Designing a minibinder against a Bacteroides thetaiotaomicron leucine-rich repeat protein

A tyrosine on an accessible β-strand is the landmark of this site, which lies near the C-terminal end of the target, a leucine-rich repeat domain-containing protein from Bacteroides thetaiotaomicron. The binder is a 73-residue miniprotein. All structures and binding effects here are computed predictions, plausible but unmeasured.

Target sequence: MDIPGSVTDLGKNTEVSTSQYEGWVFENCTNLSTITLHEGLKKLYVSTFSRCGVVSINIPTTVTDIPDYAFQECQNLERVTWHNGITQIGEAAFLRCRSLKAITIPTGVTVLRNNLFDECANLQYVTLHHNITEIQVRAFT

Starting binder: MEEKYEKLLNKFGIMLIEYDDGSKDYGRMPGFDPEKQSFEEWLEELREFAKEENFSEEEIENIIESMKKIYNQ

The binder's first strand pairs with the target's, with binder Leu16, Glu18 and Asp20 making backbone hydrogen bonds to target Gln124, Val126 and Leu128. Binder Met1, Leu16 and Glu18 gather around the tyrosine, Tyr125, while binder Met15 and Ile17 meet a hydrophobic patch of target Leu123, Val126, Leu128 and Phe140. Every substitution below is in the binder, and each mutant is compared with the parent, meaning the best design so far.

1. E18H is predicted to destabilize the complex. In the parent, this strand glutamate lies against target Tyr125 and hydrogen-bonds to it. Histidine is shorter and usually neutral, so it may be a poorer partner for the tyrosine hydroxyl, but the mutant cannot be placed reliably enough to check.

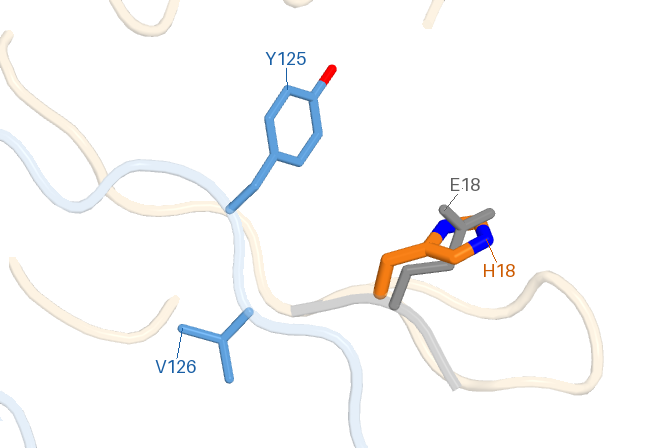
E18H beside target Tyr125 and Val126, with the old side chain gray, the new one orange and target residues blue. Here and below, any dashes link polar atoms that lie close in one sampled model; the text follows the consensus of the predictions, so the two can differ.

2. With L16F, the complex is predicted to be much less stable. Leu16 sits in the paired strand, bonding through its backbone to target Gln124 and Val126 while its side chain touches Tyr125. A rigid ring may crowd that spot, although no dependable binding mode emerges to confirm it.

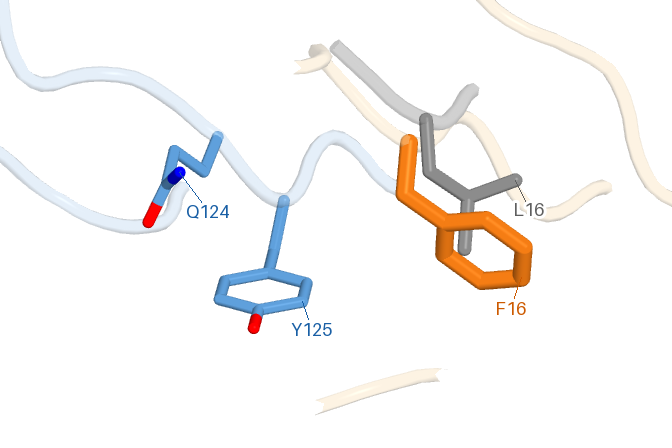
L16F with target Gln124 and Tyr125.

3. L9F, in the first helix, is predicted to stabilize the complex. Leucine only grazes target Gln124, whereas phenylalanine lies across Asn122, Leu123 and Gln124, and binder Met1 now reaches Gln124 too. The larger, flat side chain probably fills space between the helix and this target loop. This mutant becomes the parent.

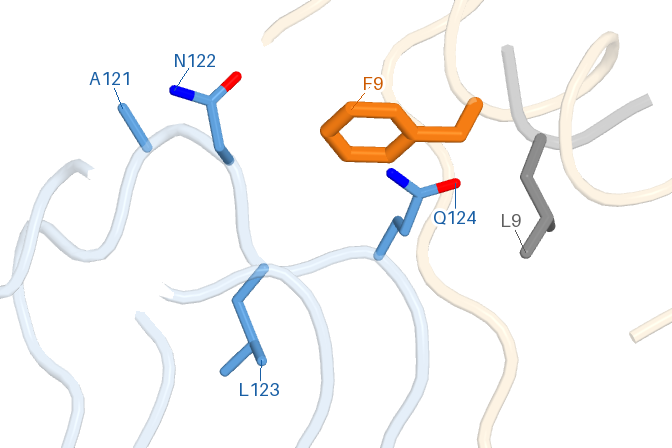
L9F with target Ala121, Asn122, Leu123 and Gln124.

4. The prediction for E18F is a less stable complex. The backbone bonds to target Val126 and Leu128 survive, but both the hydrogen bond and the side-chain contact with Tyr125 disappear. Placing an aromatic ring near a tyrosine does not guarantee that the two will stack.

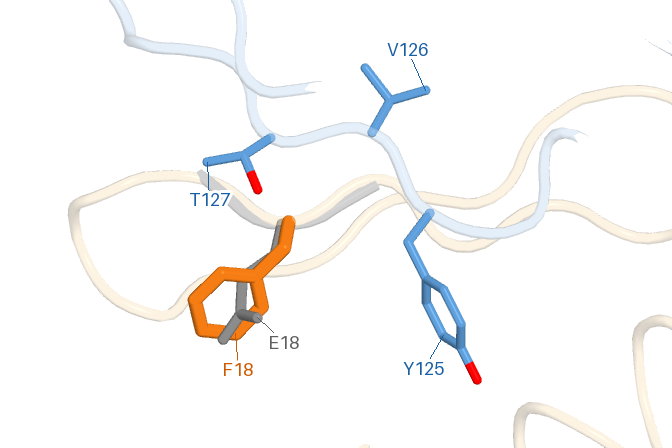
E18F with target Tyr125, Val126 and Thr127.

5. Together, M1L+P30D are predicted to stabilize the complex. The N-terminal leucine touches target Gln124 and Tyr125 just as methionine did, and loop position 30 has no lasting target contact with either residue. Binder Arg28 loses its hydrogen bond to the backbone of target Phe140. These contacts do not explain the gain, and neither substitution can claim it alone. Both carry forward.

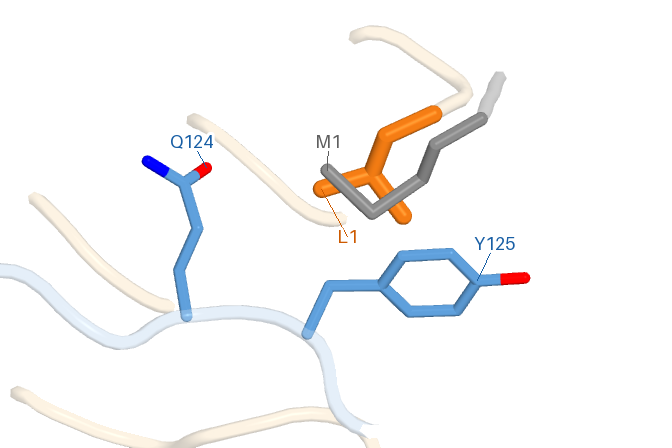
M1L with target Gln124 and Tyr125.

6. E18L lowers the predicted stability of the complex. Leucine preserves the strand pairing but has no polar group to offer target Tyr125 and no longer touches it. Binder Leu1 also slips off target Gln124, which suggests that the residues around the tyrosine depend on one another.

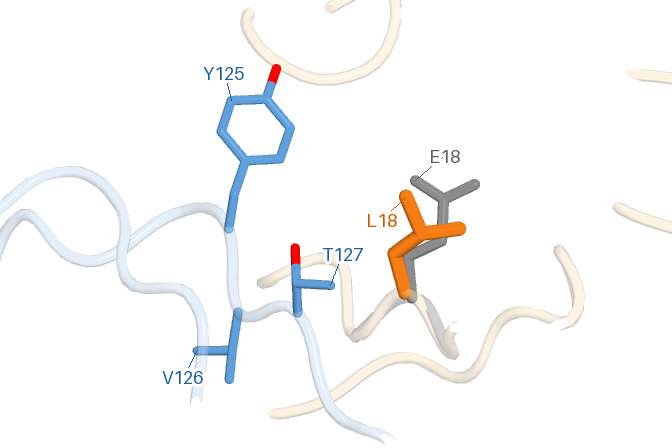
E18L with target Tyr125, Val126 and Thr127.

7. L1N+E18S is predicted to destabilize the complex severely. Asn1 keeps target Tyr125 but loses Gln124, and Ser18 seems too short to reach the tyrosine. Binder Tyr5 picks up a contact with Tyr125, but Asp20 loses its backbone bond to target Leu128, and Arg28 loses the bonds it makes in the parent to the backbones of target Cys120 and Leu123. The loosening thus spreads beyond the two substituted positions.

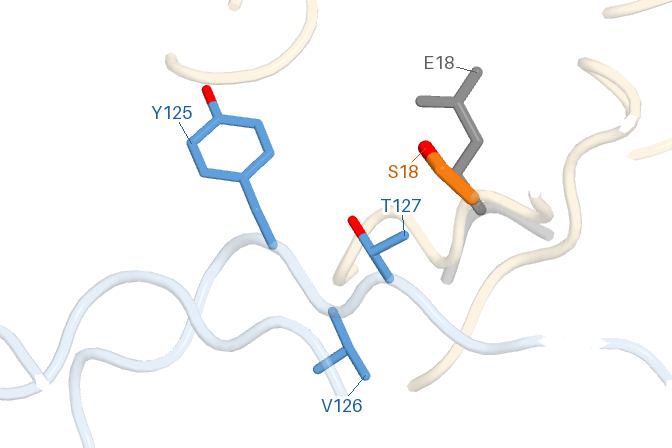
E18S with target Tyr125, Val126 and Thr127.

8. A large loss of stability is predicted for L16N+R28Q. The mutant has no trustworthy placement, so only the parent's contacts offer clues. Asparagine takes away a hydrophobic neighbor of target Tyr125, and glutamine is shorter than the loop arginine that touches target Phe140 and bonds to the backbone at Cys120 and Leu123. Either could be responsible.

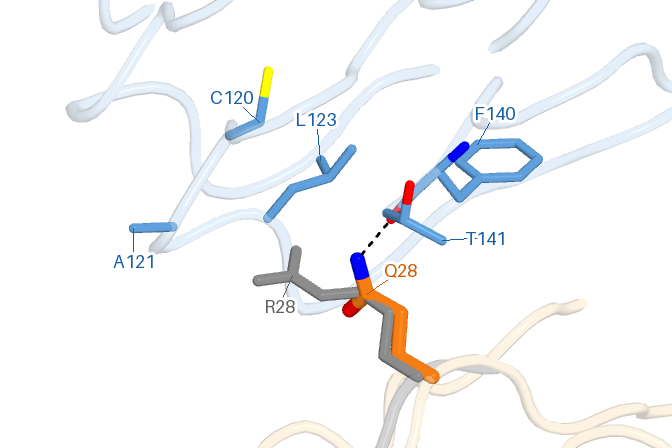
R28Q with target Cys120, Ala121, Leu123, Phe140 and Thr141.

9. For F9Q+E18T, the complex is predicted to be greatly destabilized. The pair removes the ring covering target Asn122 to Gln124 as well as the carboxylate beside Tyr125. Threonine generally suits a β-strand but lacks glutamate's reach. The mutant's position on the target is too uncertain to divide the blame.

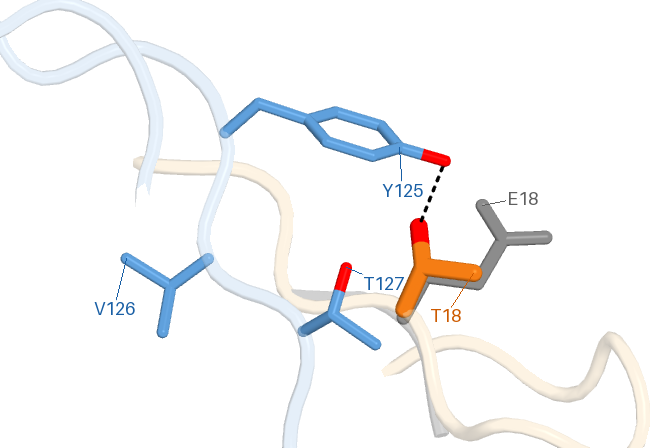
E18T with target Tyr125, Val126 and Thr127.

10. E18W on its own is predicted to destabilize the complex sharply. Tryptophan does touch target Tyr125 and keeps the backbone pairing, yet the hydrogen bond to the tyrosine is gone and binder Leu1 loses target Gln124. Bulk apparently cannot replace the polar interaction, and it may disturb the neighbors.

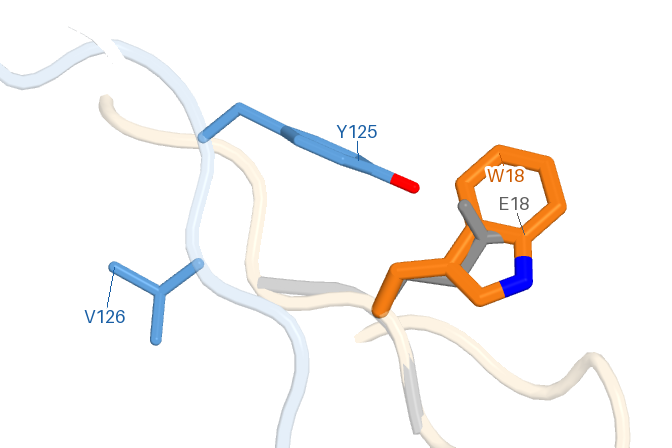
E18W with target Tyr125 and Val126.

11. M15V+E18Q leaves the predicted complex far less stable. Gln18 retains glutamate's contacts, including the hydrogen bond to target Tyr125. Val15, in the same strand, keeps only target Gln124 and gives up Leu123, Val126 and Phe140, while binder Arg28 trades its bond to Leu123 for a contact with Thr141. Uncovering the hydrophobic patch is a likely cause, but losing the charge at position 18 could also matter.

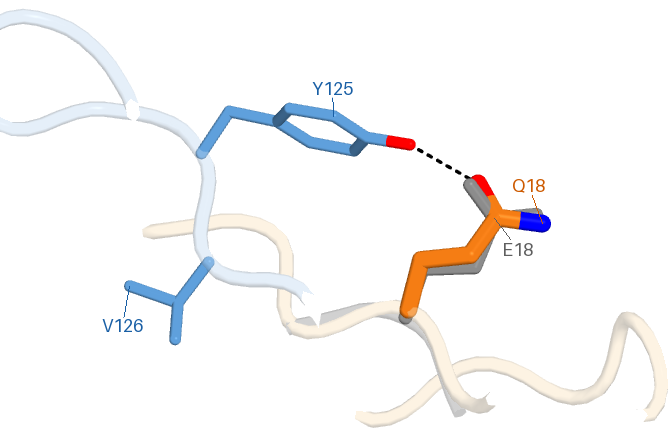
E18Q with target Tyr125 and Val126.

12. L1I+E6Q looks conservative, yet it is predicted to destabilize the complex strongly. Ile1 holds on to target Tyr125 but not Gln124, and helix position 6 only brushes Gln124 with either residue. Binder Arg28 also loses its bonds to the backbones of target Cys120 and Leu123. Isoleucine's branching close to the backbone may fit poorly, though the charge lost at position 6 cannot be ruled out.

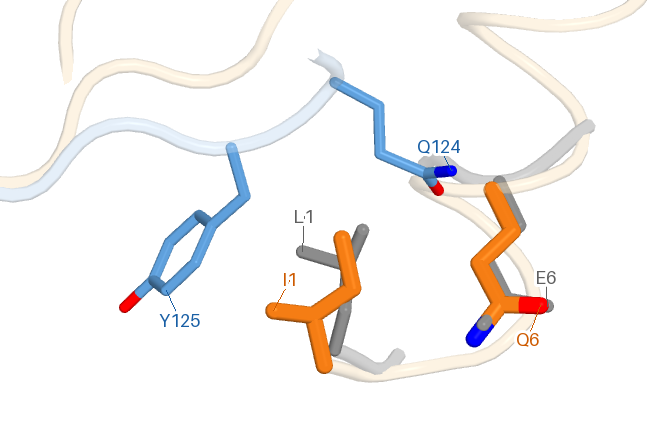
L1I+E6Q with target Gln124 and Tyr125.

13. With D20E+R28M, predicted stability falls steeply. The longer Glu20, in the loop after the strand, keeps target Leu128 and His129, and it adds contact with His130 and a hydrogen bond to its backbone. Met28 cannot donate arginine's side-chain hydrogen bonds and has no persistent target contact, although binder Met29 now touches Cys120. Losing the arginine plausibly outweighs the additions, but the two substitutions are not separated.

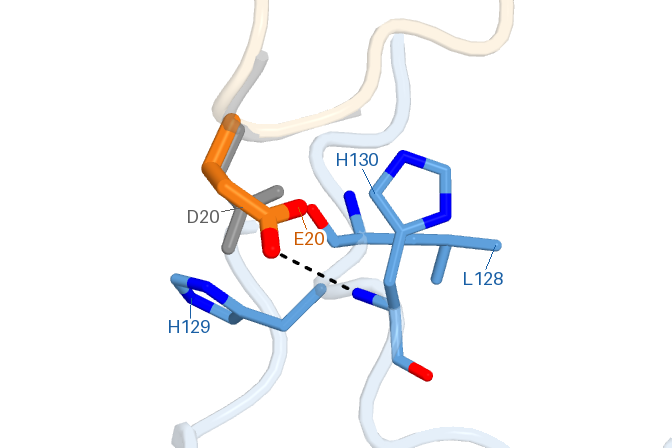
D20E with target Leu128, His129 and His130.

14. I17F+F32Y is predicted to stabilize the complex. Isoleucine at this strand position touches only target Leu128, while phenylalanine extends to Val126 and Phe140 as well. Binder Met15 gives up Val126, and Arg28 loses its bond to Leu123. Loop position 32 has no regular target contact before or after. Fuller coverage of the hydrophobic patch is a reasonable guess, though Tyr32 could help indirectly. Both substitutions enter the parent.

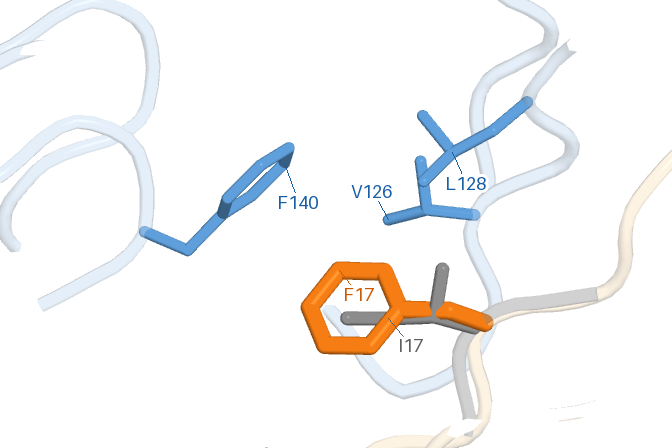
I17F with target Val126, Leu128 and Phe140.

15. F9N is predicted to cost the complex a great deal of stability. The small, polar asparagine touches target Gln124 but leaves Asn122 and Leu123, and binder Leu1 loses Gln124. New bonds from binder Arg28 to the backbones of target Phe140 and Thr141 do not compensate. Along with mutant 3, this argues for a large hydrophobic side chain here.

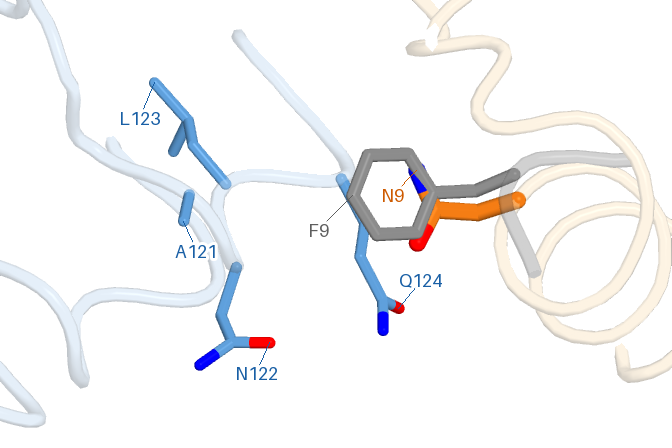
F9N with target Ala121, Asn122, Leu123 and Gln124.

16. A less stable complex is predicted for L1T. Threonine stays against target Tyr125 but loses Gln124, as asparagine and isoleucine did. Because this substitution comes alone, it is better evidence that position 1 benefits from a nonpolar side chain able to reach both.

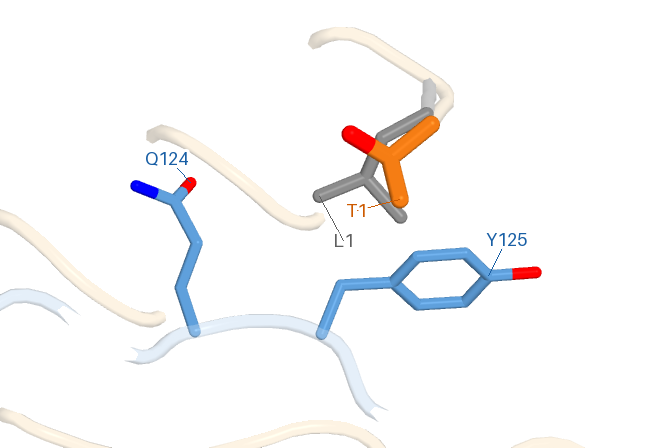
L1T with target Gln124 and Tyr125.

17. F17M leaves the predicted stability essentially unchanged. Methionine touches only target Leu128, but binder Met15 returns to Val126 and Arg28 settles against Phe140. The neighbors seem to cover what the ring vacates, so an aromatic residue does not appear essential here. The parent keeps Phe17.

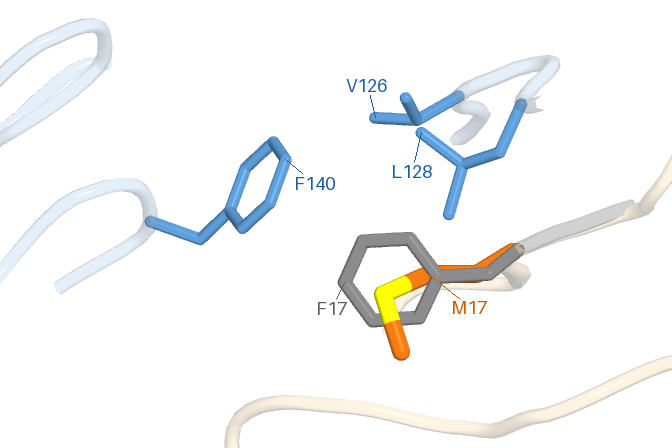
F17M with target Val126, Leu128 and Phe140.

18. F17I+E18M is predicted to destabilize the complex heavily. Ile17 retreats to target Leu128, and Met18 touches Tyr125 without hydrogen-bonding to it. Binder Met15 regains target Val126 and Asp21 touches His130, but Leu1 loses Gln124 and Tyr19 loses His129. A similar retreat at position 17 is tolerated in mutant 17, which casts suspicion on Met18, though isoleucine may contribute.

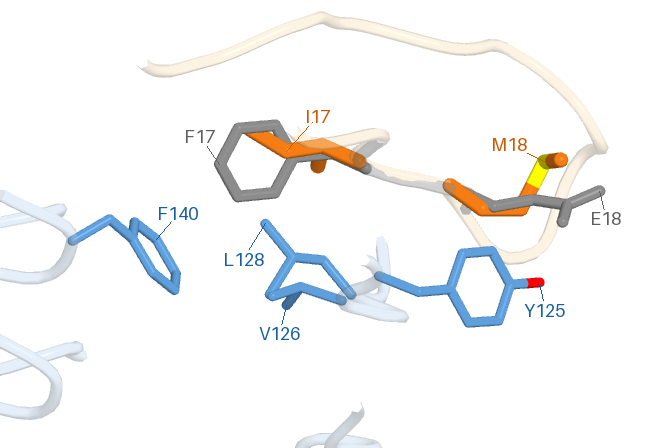
F17I+E18M with target Tyr125, Val126, Leu128 and Phe140.

19. The complex is predicted to be far less stable with F17D+R28M. Aspartate brings a charge to the position facing target Val126, Leu128 and Phe140, where shedding water would be costly, and methionine cannot make arginine's bond to the Cys120 backbone. Both explanations are inferences, since the mutant finds no convincing placement.

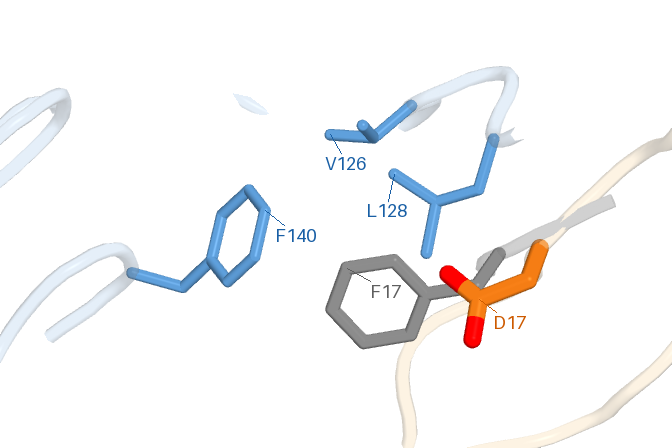
F17D with target Val126, Leu128 and Phe140.

The best design overall is mutant 14, which carries M1L+L9F+I17F+P30D+F32Y. Its complex is predicted to be much more stable than the starting one, and its interface is modelled with confidence.

Final binder: LEEKYEKLFNKFGIMLFEYDDGSKDYGRMDGYDPEKQSFEEWLEELREFAKEENFSEEEIENIIESMKKIYNQ

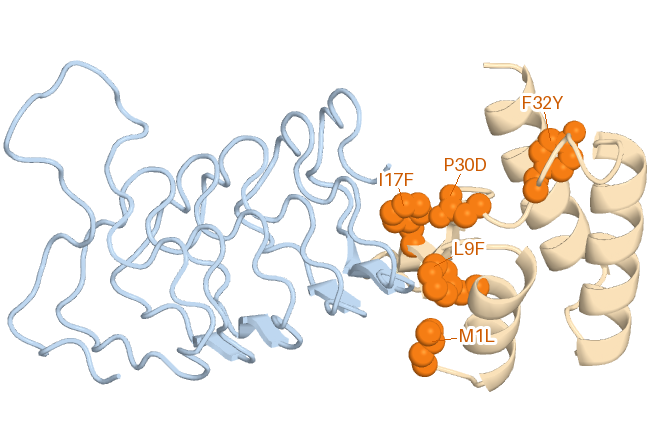
The final complex, with the target pale blue, the binder pale orange and side chains that differ from the start as orange spheres.

For this target, the predictions favor a binder strand whose backbone pairs with Gln124, Val126 and Leu128 through binder positions 16, 18 and 20. Around target Tyr125, they favor glutamate at 18 for the hydrogen bond, leucine at 16, and a leucine at 1 that also reaches Gln124. Phenylalanine at 9 suits the target loop from Asn122 to Gln124. The hydrophobic patch is best served by long nonpolar side chains, with methionine at 15 and either phenylalanine or methionine at 17. Binder Tyr19, Asp20 and Asp21 extend the interface to target His129 and His130. Arginine at 28 looks worth keeping for its bonds to the target backbone, although its partners shift and it is never replaced alone.

The predictions disfavor aromatic or nonpolar replacements for Glu18, phenylalanine at 16, and small polar residues at 1 or 9. With less certainty, because these changes come only in pairs, they also argue against shortening Met15 or putting a charge at 17.